How does an antibody grip a surface made of acidic side chains, exposed loop backbone and a few nonpolar groups? Water already serves the polar atoms well, so a binder must replace the hydrogen bonds it displaces. That is the problem posed by this site on cytochrome c-556 from Agrobacterium fabrum.

Target sequence: AGEVEKREGMMKQIGGSMGALAAISKGEKPFDAAAVKAAVTTISTNAKAFPDQFPVGSETGSAAAPAIWENFDDFKAKAAKLGTDADAVLANLPTDQAGVATAMKTLGADCGTCHQTYRLKK

Starting antibody Fv: VH: QVQLVQSGAEVKKPGASVKVSCKASGYTFTNHKINWMRQAPGQGLEWMGWINPSDGGTTYADKFQGRVTFTLDTSISTAYMELSRLRSDDTAVYYCARTFPSQKLFLYWGQGTLVTVSS VL: DVVMTQSPLSLPVTLGQPASISCRSSQSLLDSNGKNYLHWYLQKPGQSPQLLIYLASKRVSGVPDRFSGSGSGTDFTLKISRVEAEDVGVYYCMQYLQNRATFGQGTKLEIK

Co-folded model of the target and the binder:
């Protein structure tokens, strides 16, 4: 299957999970421990697998930012940090809305740091 | 898309020099080293060295040190390889290739330039 | 410089059968970052070389999964699980440790 389709799907899964956490942290949805665990698990799983969908040769025929392949070790490190931080959240799951907001600050910063350099452009 | 287009075939006499061009397109020229390889008829690939368009730095394989010079014209995204004091055993297809910086590999190659050295 | 030694140099194979090519380096290609800077190329008749496997075991996008690479340090292997007619050509291993590349001698794969 195409690596472009897979990595776009992974980013959609991460984004959807961040959206679910955001809704809980803002009080738009009630705190739900199972939902929080599922969202953070999804973030962890996809962040760790994400760089595998950027093999050499997959930049051809896509709008992926060339910086990814020019600085691939840094790209991997940033994806790994999101995964590691998600694992830390899983190891000490939030028990209330405030805890979700705290986790969101960490995970959101990881997303932003990566996107500043590597967000796909057209 | 990334493309490397080389100059056409050359016929040279022993003792002469040859200069092969490699015009790059589809990427930021200064972000990637250009490597040069050659392949004599029926023989294996031989690495000749590289040039870094960002600073003009070069490295030459020991076998070619003193006979090969790499140069650039960044205004037209072109790399050049000049080989001097040609011998009949310099007859080969010469290739340029773009380096992927992190993985240190060649995905994109020029089409090759046949240089024939004969008396 | 790092010397790369391939075996066999000539490899006739029956269609549909497996093939295996060995590459040995005179120095370890395992960098302190955990990567082996060893790559495999195929040069089909009349063509420029094409990259198949990079960093010992990773397939270039679009390369069929019947190609696999393995090994670490000084000993590396390229395997083709079921050889097809389009696999004919010369296979090269290449190291790019530090700033200097070297190629193996090549392995000519032919259908017998």
């Amino acid at each position: 299957a195409g690596e472009v389709e897979k990595r776009e799907g992974m980013m959609k899964q991460i984004g959807g999970s961040m959206g679910a956490l955001a809704a809980i942290s803002k009080g738009e949805k009630p705190f739900d421990a199972a939902a929080v665990k599922a969202a953070v698990t999804t973030i962890s799983t996809n962040a760790k697998a994400f760089p595998d969908q950027f093999p050499v040769g997959s930049e051809t025929g896509s709008a992926a930012a060339p910086a990814i392949w020019e600085n691939f070790d840094d790209f991997k490190a940033k994806a790994a940090k999101l995964g590691t931080d998600a694992d830390a959240v899983l190891a000490n799951l939030p028990t209330d809305q405030a805890g979700v907001a705290t986790a969101m600050k960490t995970l959101g910063a990881d997303c932003g740091t990566c996107h500043q350099t590597y967000r796909l452009k057209k | 898309q990334v493309q490397l287009v080389q100059s056409g075939a050359e016929v040279k006499k022993p003792g002469a020099s040859v200069k092969v061009s490699c015009k790059a397109s589809g990427y930021t020229f200064t972000n990637h080293k250009i490597n040069w390889m050659r392949q004599a008829p029926g023989q294996g690939l031989e690495w000749m060295g590289w040039i870094n368009p960002s600073d003009g730095g070069t490295t030459y394989a020991d076998k070619f040190q003193g006979r090969v010079t790499f140069t650039l014209d960044t205004s037209i995204s072109t790399a050049y390889m000049e080989l001097s004091r040609l011998r009949s055993d310099d007859t080969a297809v010469y290739y340029c290739a773009r380096t992927f910086p992190s993985q240190k590999l060649f995905l994109y190659w020029g089409q090759g330039t046949l240089v024939t050295v004969s008396s | 410089d790092v010397v790369m030694t391939q075996s066999p140099l000539s490899l006739p194979v029956t269609l549909g059968q497996p093939a295996s090519i060995s590459c040995r380096s005179s120095q370890s290609l395992l960098d302190s970052n955990g990567k082996n800077y060893l790559h495999w190329y195929l040069q089909k008749p009349g063509q420029s070389p094409q990259l198949l496997i990079y960093l010992a075991s990773k397939r270039v996008s679009g390369v069929p999964d019947r190609f696999s690479g393995s090994g670490s340090g000084t000993d590396f292997t390229l395997k083709i699980s079921r050889v097809e007619a389009e696999d004919v050509g010369v296979y090269y291993c290449m190291q790019y440790l530090q700033n200097r590349a070297t190629f193996g001698q090549g392995t000519k794969l032919e259908i017998k």

Every structure here is a computed model, and every effect on binding is predicted from those models rather than measured. Numbering runs sequentially along each chain. Antibody residues carry VH or VL, and all others belong to the target. Each design is compared with the parent sequence, the best so far.

## Design 1

What does VH N31K+F100Y with VL R100P do?

Prediction: Predicted affinity holds about level, so the parent sequence stays. In CDR-H1, VH K31 trades a hydrogen bond to E70 for a salt bridge. In CDR-H3, VH Y100 gains a hydrogen bond to E59 but gives up packing against E59 and W69. Hydrogen bonds from VH S102 to F72 and VH Y108 to E59 disappear, perhaps cancelling the gains. VL position 100 makes no lasting contact either way.

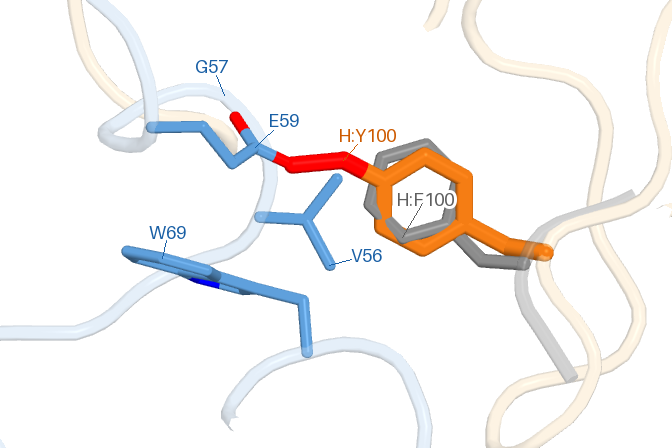
VH F100Y near V56, E59 and W69, with the old side chain gray, the new one orange and target residues blue. In every panel, a dashed line is a polar contact in that particular model; only those that persist from model to model count as bonds in the text.

## Design 2

How does VH F100H with VL N99D fare?

Prediction: It is a comparable predicted binder and is not kept. Phenylalanine lies against V56, E59 and W69, while the smaller, more polar histidine retains only W69. VL position 99 stays off the interface. Neighbouring CDR-H3 contacts also go, so the contacts do not explain the level result.

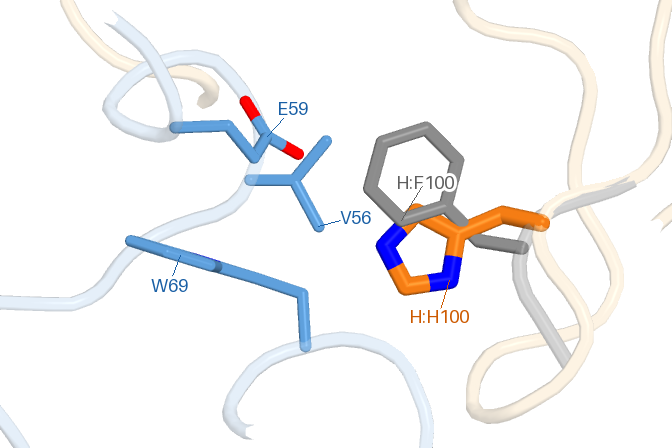
VH F100H beside target V56, E59 and W69.

## Design 3

What about VH F100Y alone?

Prediction: Predicted affinity rises slightly, and this becomes the parent sequence. The ring still meets V56, E59 and W69, and the added hydroxyl hydrogen-bonds to E59, whose carboxylate is a good acceptor. VH Y108 loses its own bond to E59, which may be why the gain is small.

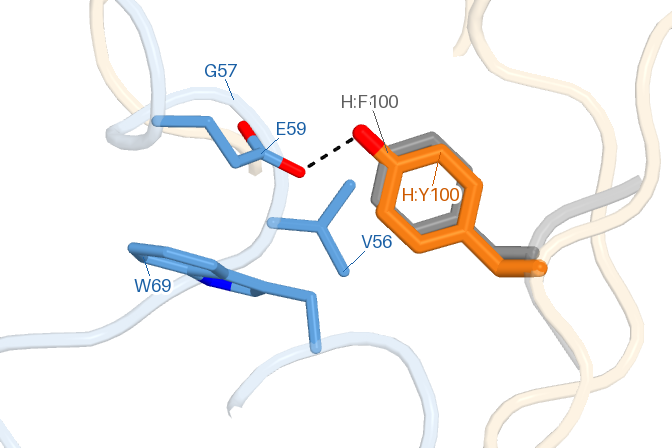
VH F100Y among target V56, G57, E59 and W69.

## Design 4

Where does VH T99D+Y100F+L107F lead?

Prediction: Predicted affinity falls, and the parent sequence stands. Without its hydroxyl, VH F100 lets go of E59, although VH Y108 bonds there again. VH F107 adds G57 to leucine's contact with V56, and VH position 99 has no stable partner before or after. VH N31 and VH H32 lose their hydrogen bonds to E70. These polar losses may outweigh the added packing, but no single substitution can be blamed.

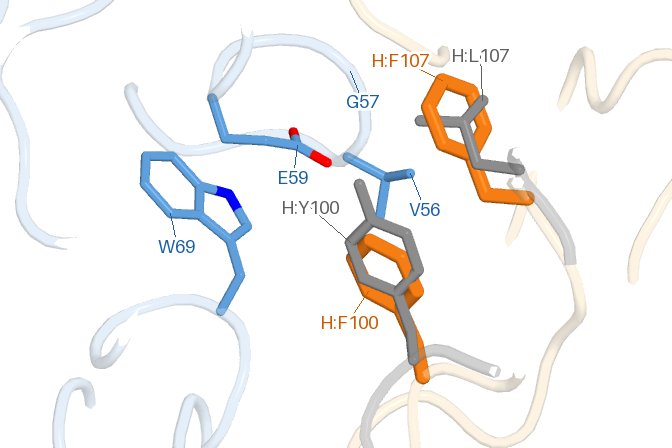
VH Y100F+L107F with target V56, G57, E59 and W69.

## Design 5

What follows from VH Y100F+S102Y with VL V60Y?

Prediction: This is a far poorer predicted binder and is discarded. In the parent sequence, VH Y100 bonds to E59, VH S102 bonds to the backbone of E70 and F72, and VL V60 grazes V56 and G57. The variant cannot be placed reliably, so its contacts are unknown. Tyrosine may be too large to approach the backbone as serine does, though that change is not isolated.

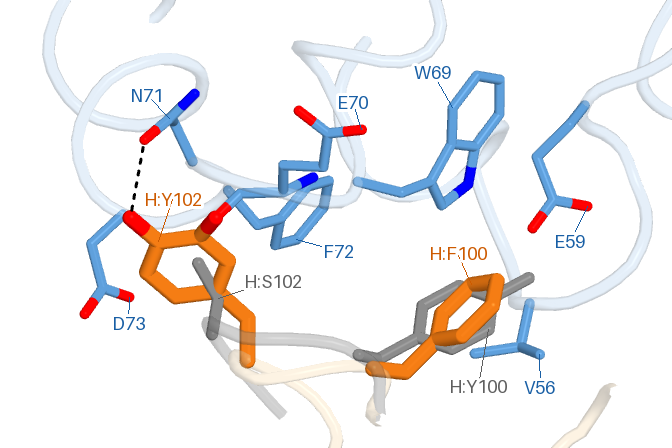
VH Y100F+S102Y with target E59, W69, E70 and F72.

## Design 6

What happens with VL Y54G+V60Q+S61K?

Prediction: Predicted affinity falls sharply, leaving the parent sequence in place. Beforehand, framework residue VL Y54 rests against V56 and bonds to its backbone, while VL S61 bonds to both E3 and the V56 backbone. VL V60 is peripheral. No dependable binding geometry emerges afterwards. Glycine removes both ring and hydroxyl, a plausible cost that cannot be separated from the other substitutions.

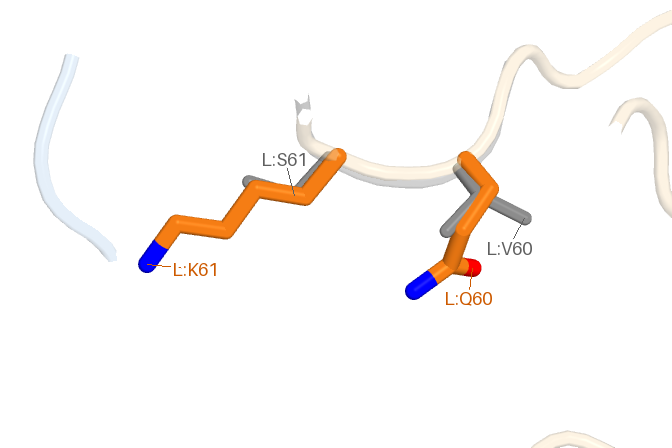
VL V60Q+S61K, with the old binder laid onto the new pose and no target residue close enough to draw.

## Design 7

How does VH Y100V+L107M with VL S61F compare?

Prediction: It is a much poorer predicted binder and is dropped. All three original residues contact V56, and their replacements yield no trustworthy model of the complex. Valine lacks tyrosine's reach and hydroxyl, and altering several contacts around one target loop together may be too disruptive.

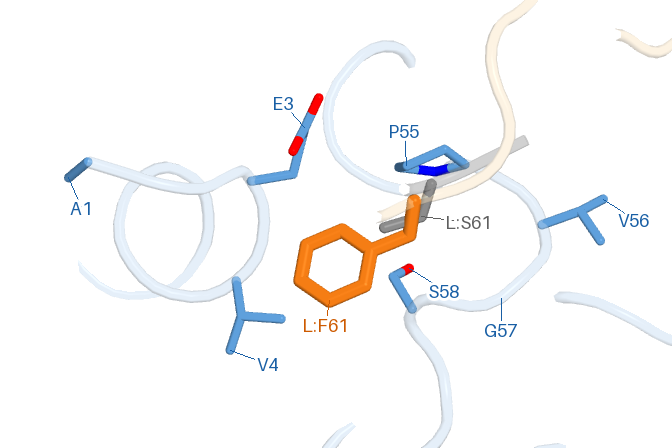
VL S61F near target E3, V56, G57 and S58.

## Design 8

What does VH N31K do by itself?

Prediction: Predicted affinity is essentially unchanged, and so the parent sequence remains. Lysine forms a salt bridge with E70 where asparagine makes a hydrogen bond, but E70 loses its bond to VH H32 and its packing with VH P101. An exposed charge pair competes with water and may only just repay those losses.

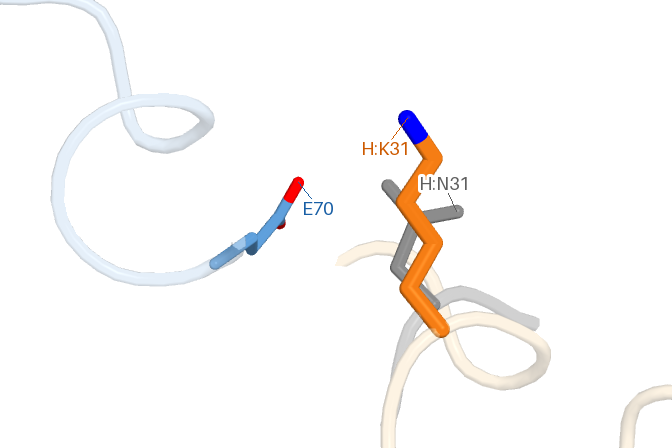
VH N31K beside target E70.

## Design 9

What should we expect of VH N52D+Y100L+S102R?

Prediction: A steep fall in predicted affinity rules it out. VH N52 has no regular target contact, whereas VH Y100 and VH S102 both pack and hydrogen-bond. The new arrangement is too uncertain to read. Leucine's side chain cannot bond to E59, and arginine, despite the acidic surroundings, may fit poorly in serine's place.

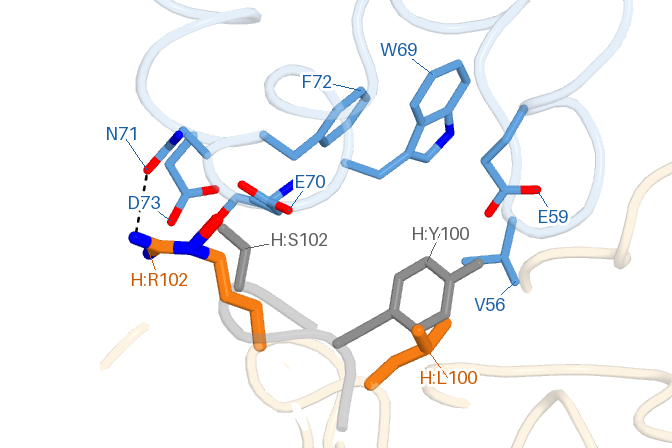
VH Y100L+S102R with target E59, W69, F72 and D73.

## Design 10

And VH N31K+L107Y with VL N33S?

Prediction: This slightly better predicted binder becomes the parent sequence, with all three substitutions. VH Y107 covers V56 and G57, where leucine reaches only V56. VH K31 lies against E70 without asparagine's hydrogen bond, other E70 contacts are lost, and VL S33 gives up a faint contact with D73. A flat ring suits the exposed backbone of a glycine and may supply the gain, but it is not tested alone.

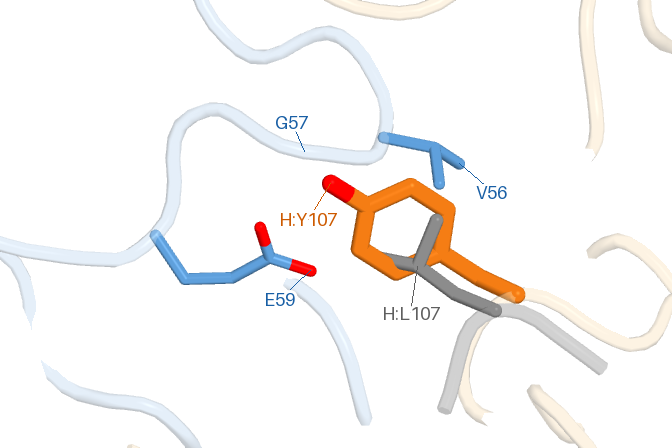
VH L107Y near target V56, G57 and E59.

## Design 11

What comes of VH H32Y with VL S61I?

Prediction: Predicted affinity falls a long way, and neither substitution is kept. VH H32 only brushes E70 in the parent sequence, while VL S61 bonds to E3 and V56 and sits against G57 and S58. The variant finds no convincing placement. Isoleucine, branched close to its backbone, might disturb the bond to V56, but VH Y32 could also be responsible.

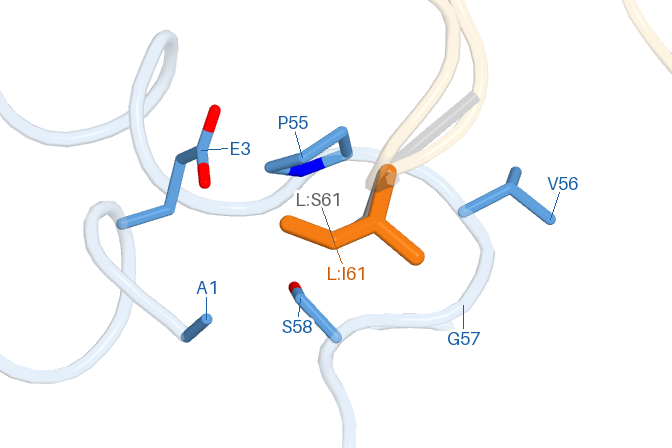
VL S61I near target E3, V56, G57 and S58.

## Design 12

What is the effect of VH T99E with VL L97G?

Prediction: Predicted affinity rises, and both substitutions join the parent sequence. Neither position contacts the target consistently, before or after. Elsewhere, VH S102 gains packing against D73, and VH Q103 against F72. This suggests an indirect adjustment of CDR-H3, although the contacts do not show which substitution causes it.

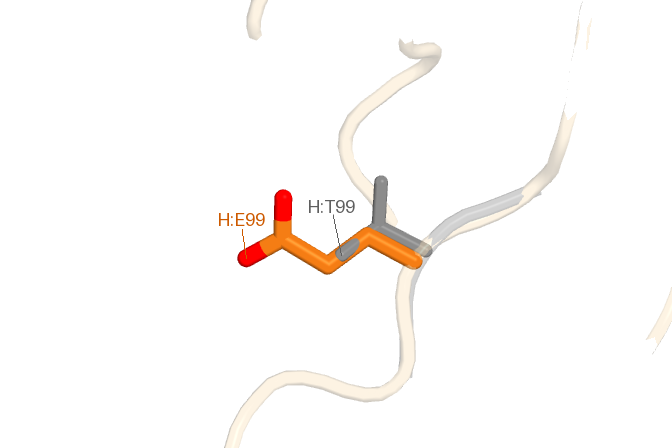
VH T99E, with no target residue near enough to draw.

## Design 13

How does VH Q103V fare?

Prediction: It is a poorer predicted binder, so glutamine stays. Glutamine reaches F72, whereas the shorter valine merely skims V56. Next door, VH S102 loses its packing with F72 and its bonds to the backbone of F72 and D73. Glutamine therefore seems to help position its neighbour as well as making its own contact.

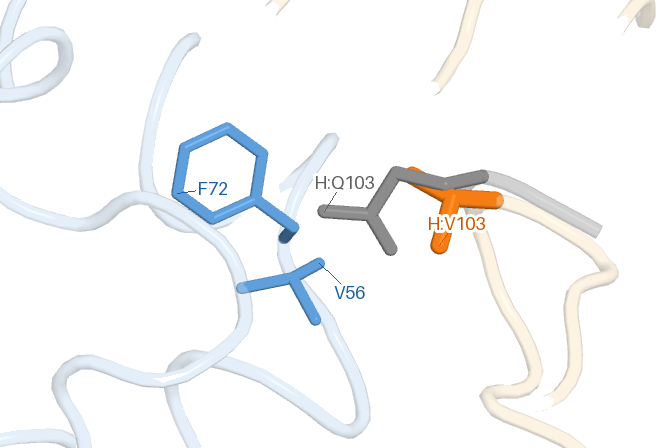
VH Q103V with target V56 and F72.

## Design 14

Where does VH K31Y+Y100W with VL V60I land?

Prediction: Far below the parent sequence in predicted affinity, so it is set aside. The original residues contact E70 (VH K31), span V56, E59 and W69 (VH Y100), and lightly touch V56 (VL V60). No reliable contacts can be assigned to their replacements. Tryptophan is larger than tyrosine and places its hydrogen-bond donor differently, which is one possible cause.

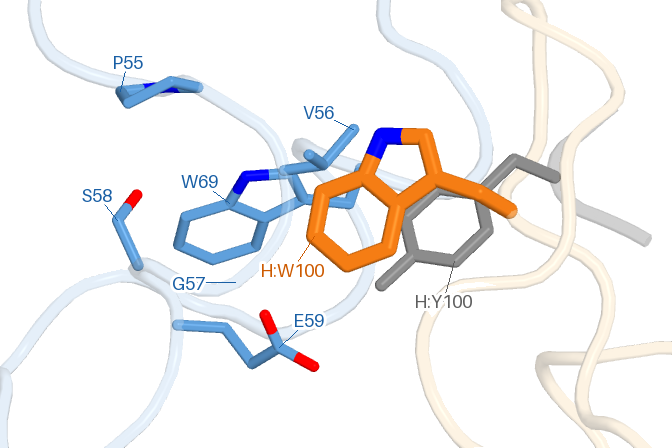
VH Y100W among target V56, E59 and W69.

## Design 15

What does VL S61Y do alone?

Prediction: Predicted affinity stays about the same, and the parent sequence keeps serine. Tyrosine loses the hydrogen bond to E3 but lies against E3 and P55 as well as G57 and S58, and VH Y108 gains a bond to T60. The backbone-to-backbone bond with V56 survives. Bulk at this position is thus unlikely, by itself, to explain designs 6, 7 and 11.

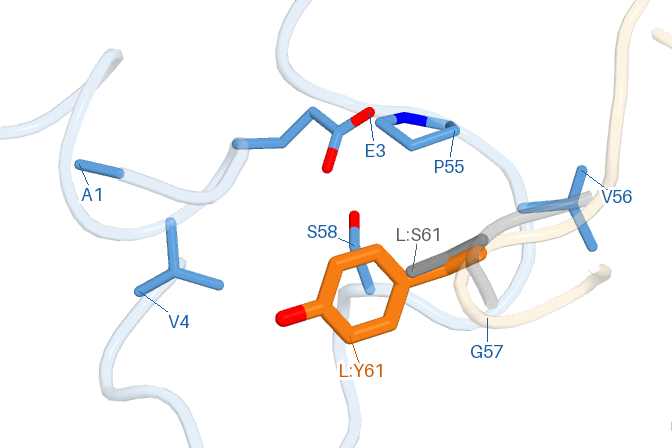
VL S61Y near target E3, P55, V56, G57 and S58.

## Design 16

What happens with VH T28I+Y100Q+S102Q?

Prediction: Predicted affinity falls, and the parent sequence is retained. VH Q100 hardly reaches V56, E59 and W69 and loses the E59 hydrogen bond. VH Q102 keeps the bonds to the F72 and D73 backbone but shifts packing from F72 to N71. VH Q103 also leaves F72, and VH I28 loses a marginal E70 contact. Lost packing plausibly outweighs a new salt bridge between VH K31 and E70.

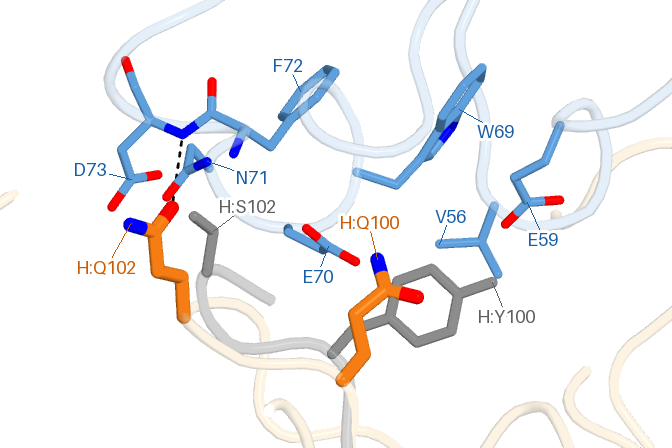
VH Y100Q+S102Q with target V56, E59, W69, N71, F72 and D73.

## What the target favors

The best design overall is design 12: VH: QVQLVQSGAEVKKPGASVKVSCKASGYTFTKHKINWMRQAPGQGLEWMGWINPSDGGTTYADKFQGRVTFTLDTSISTAYMELSRLRSDDTAVYYCAREYPSQKLFYYWGQGTLVTVSS VL: DVVMTQSPLSLPVTLGQPASISCRSSQSLLDSSGKNYLHWYLQKPGQSPQLLIYLASKRVSGVPDRFSGSGSGTDFTLKISRVEAEDVGVYYCMQYGQNRATFGQGTKLEIK

It carries VH N31K+T99E+F100Y+L107Y and VL N33S+L97G. It is a far better predicted binder than the start, with moderate confidence in its modelled interface.

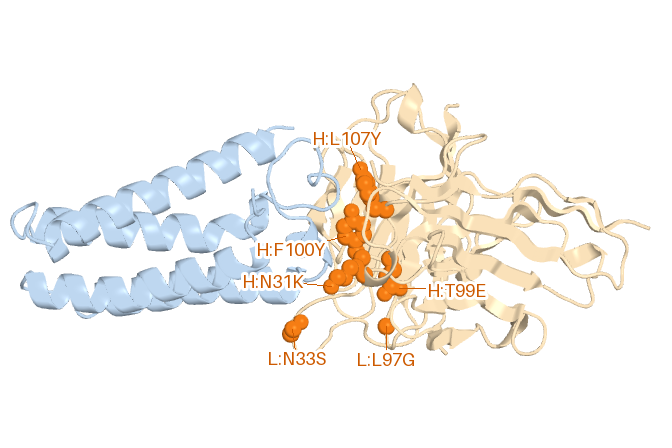
The final complex, with the target pale blue, the binder pale orange and side chains that differ from the start as orange spheres.

The predictions favor surrounding V56 with nonpolar surface while satisfying its backbone. VH Y100, VH L105, VH Y107 and VL Y54 supply the packing, and VL Y54 and VL S61 supply the hydrogen bonds. Tyrosine does best at VH position 100, where it also bonds to E59. VL position 61 accepts serine or tyrosine, both of which preserve the backbone bond.

Around F72 and D73, the models favor a small hydrogen-bonding side chain at VH position 102 beside the longer VH Q103, with VL K35 pairing with D73. VH T99E and VL L97G help as a pair without steady contacts of their own, whereas a salt bridge to E70 brings no clear predicted gain. The predictions argue against valine at VH position 103, and against combined substitutions that strip away VH Y100 or disturb several partners of V56 at once.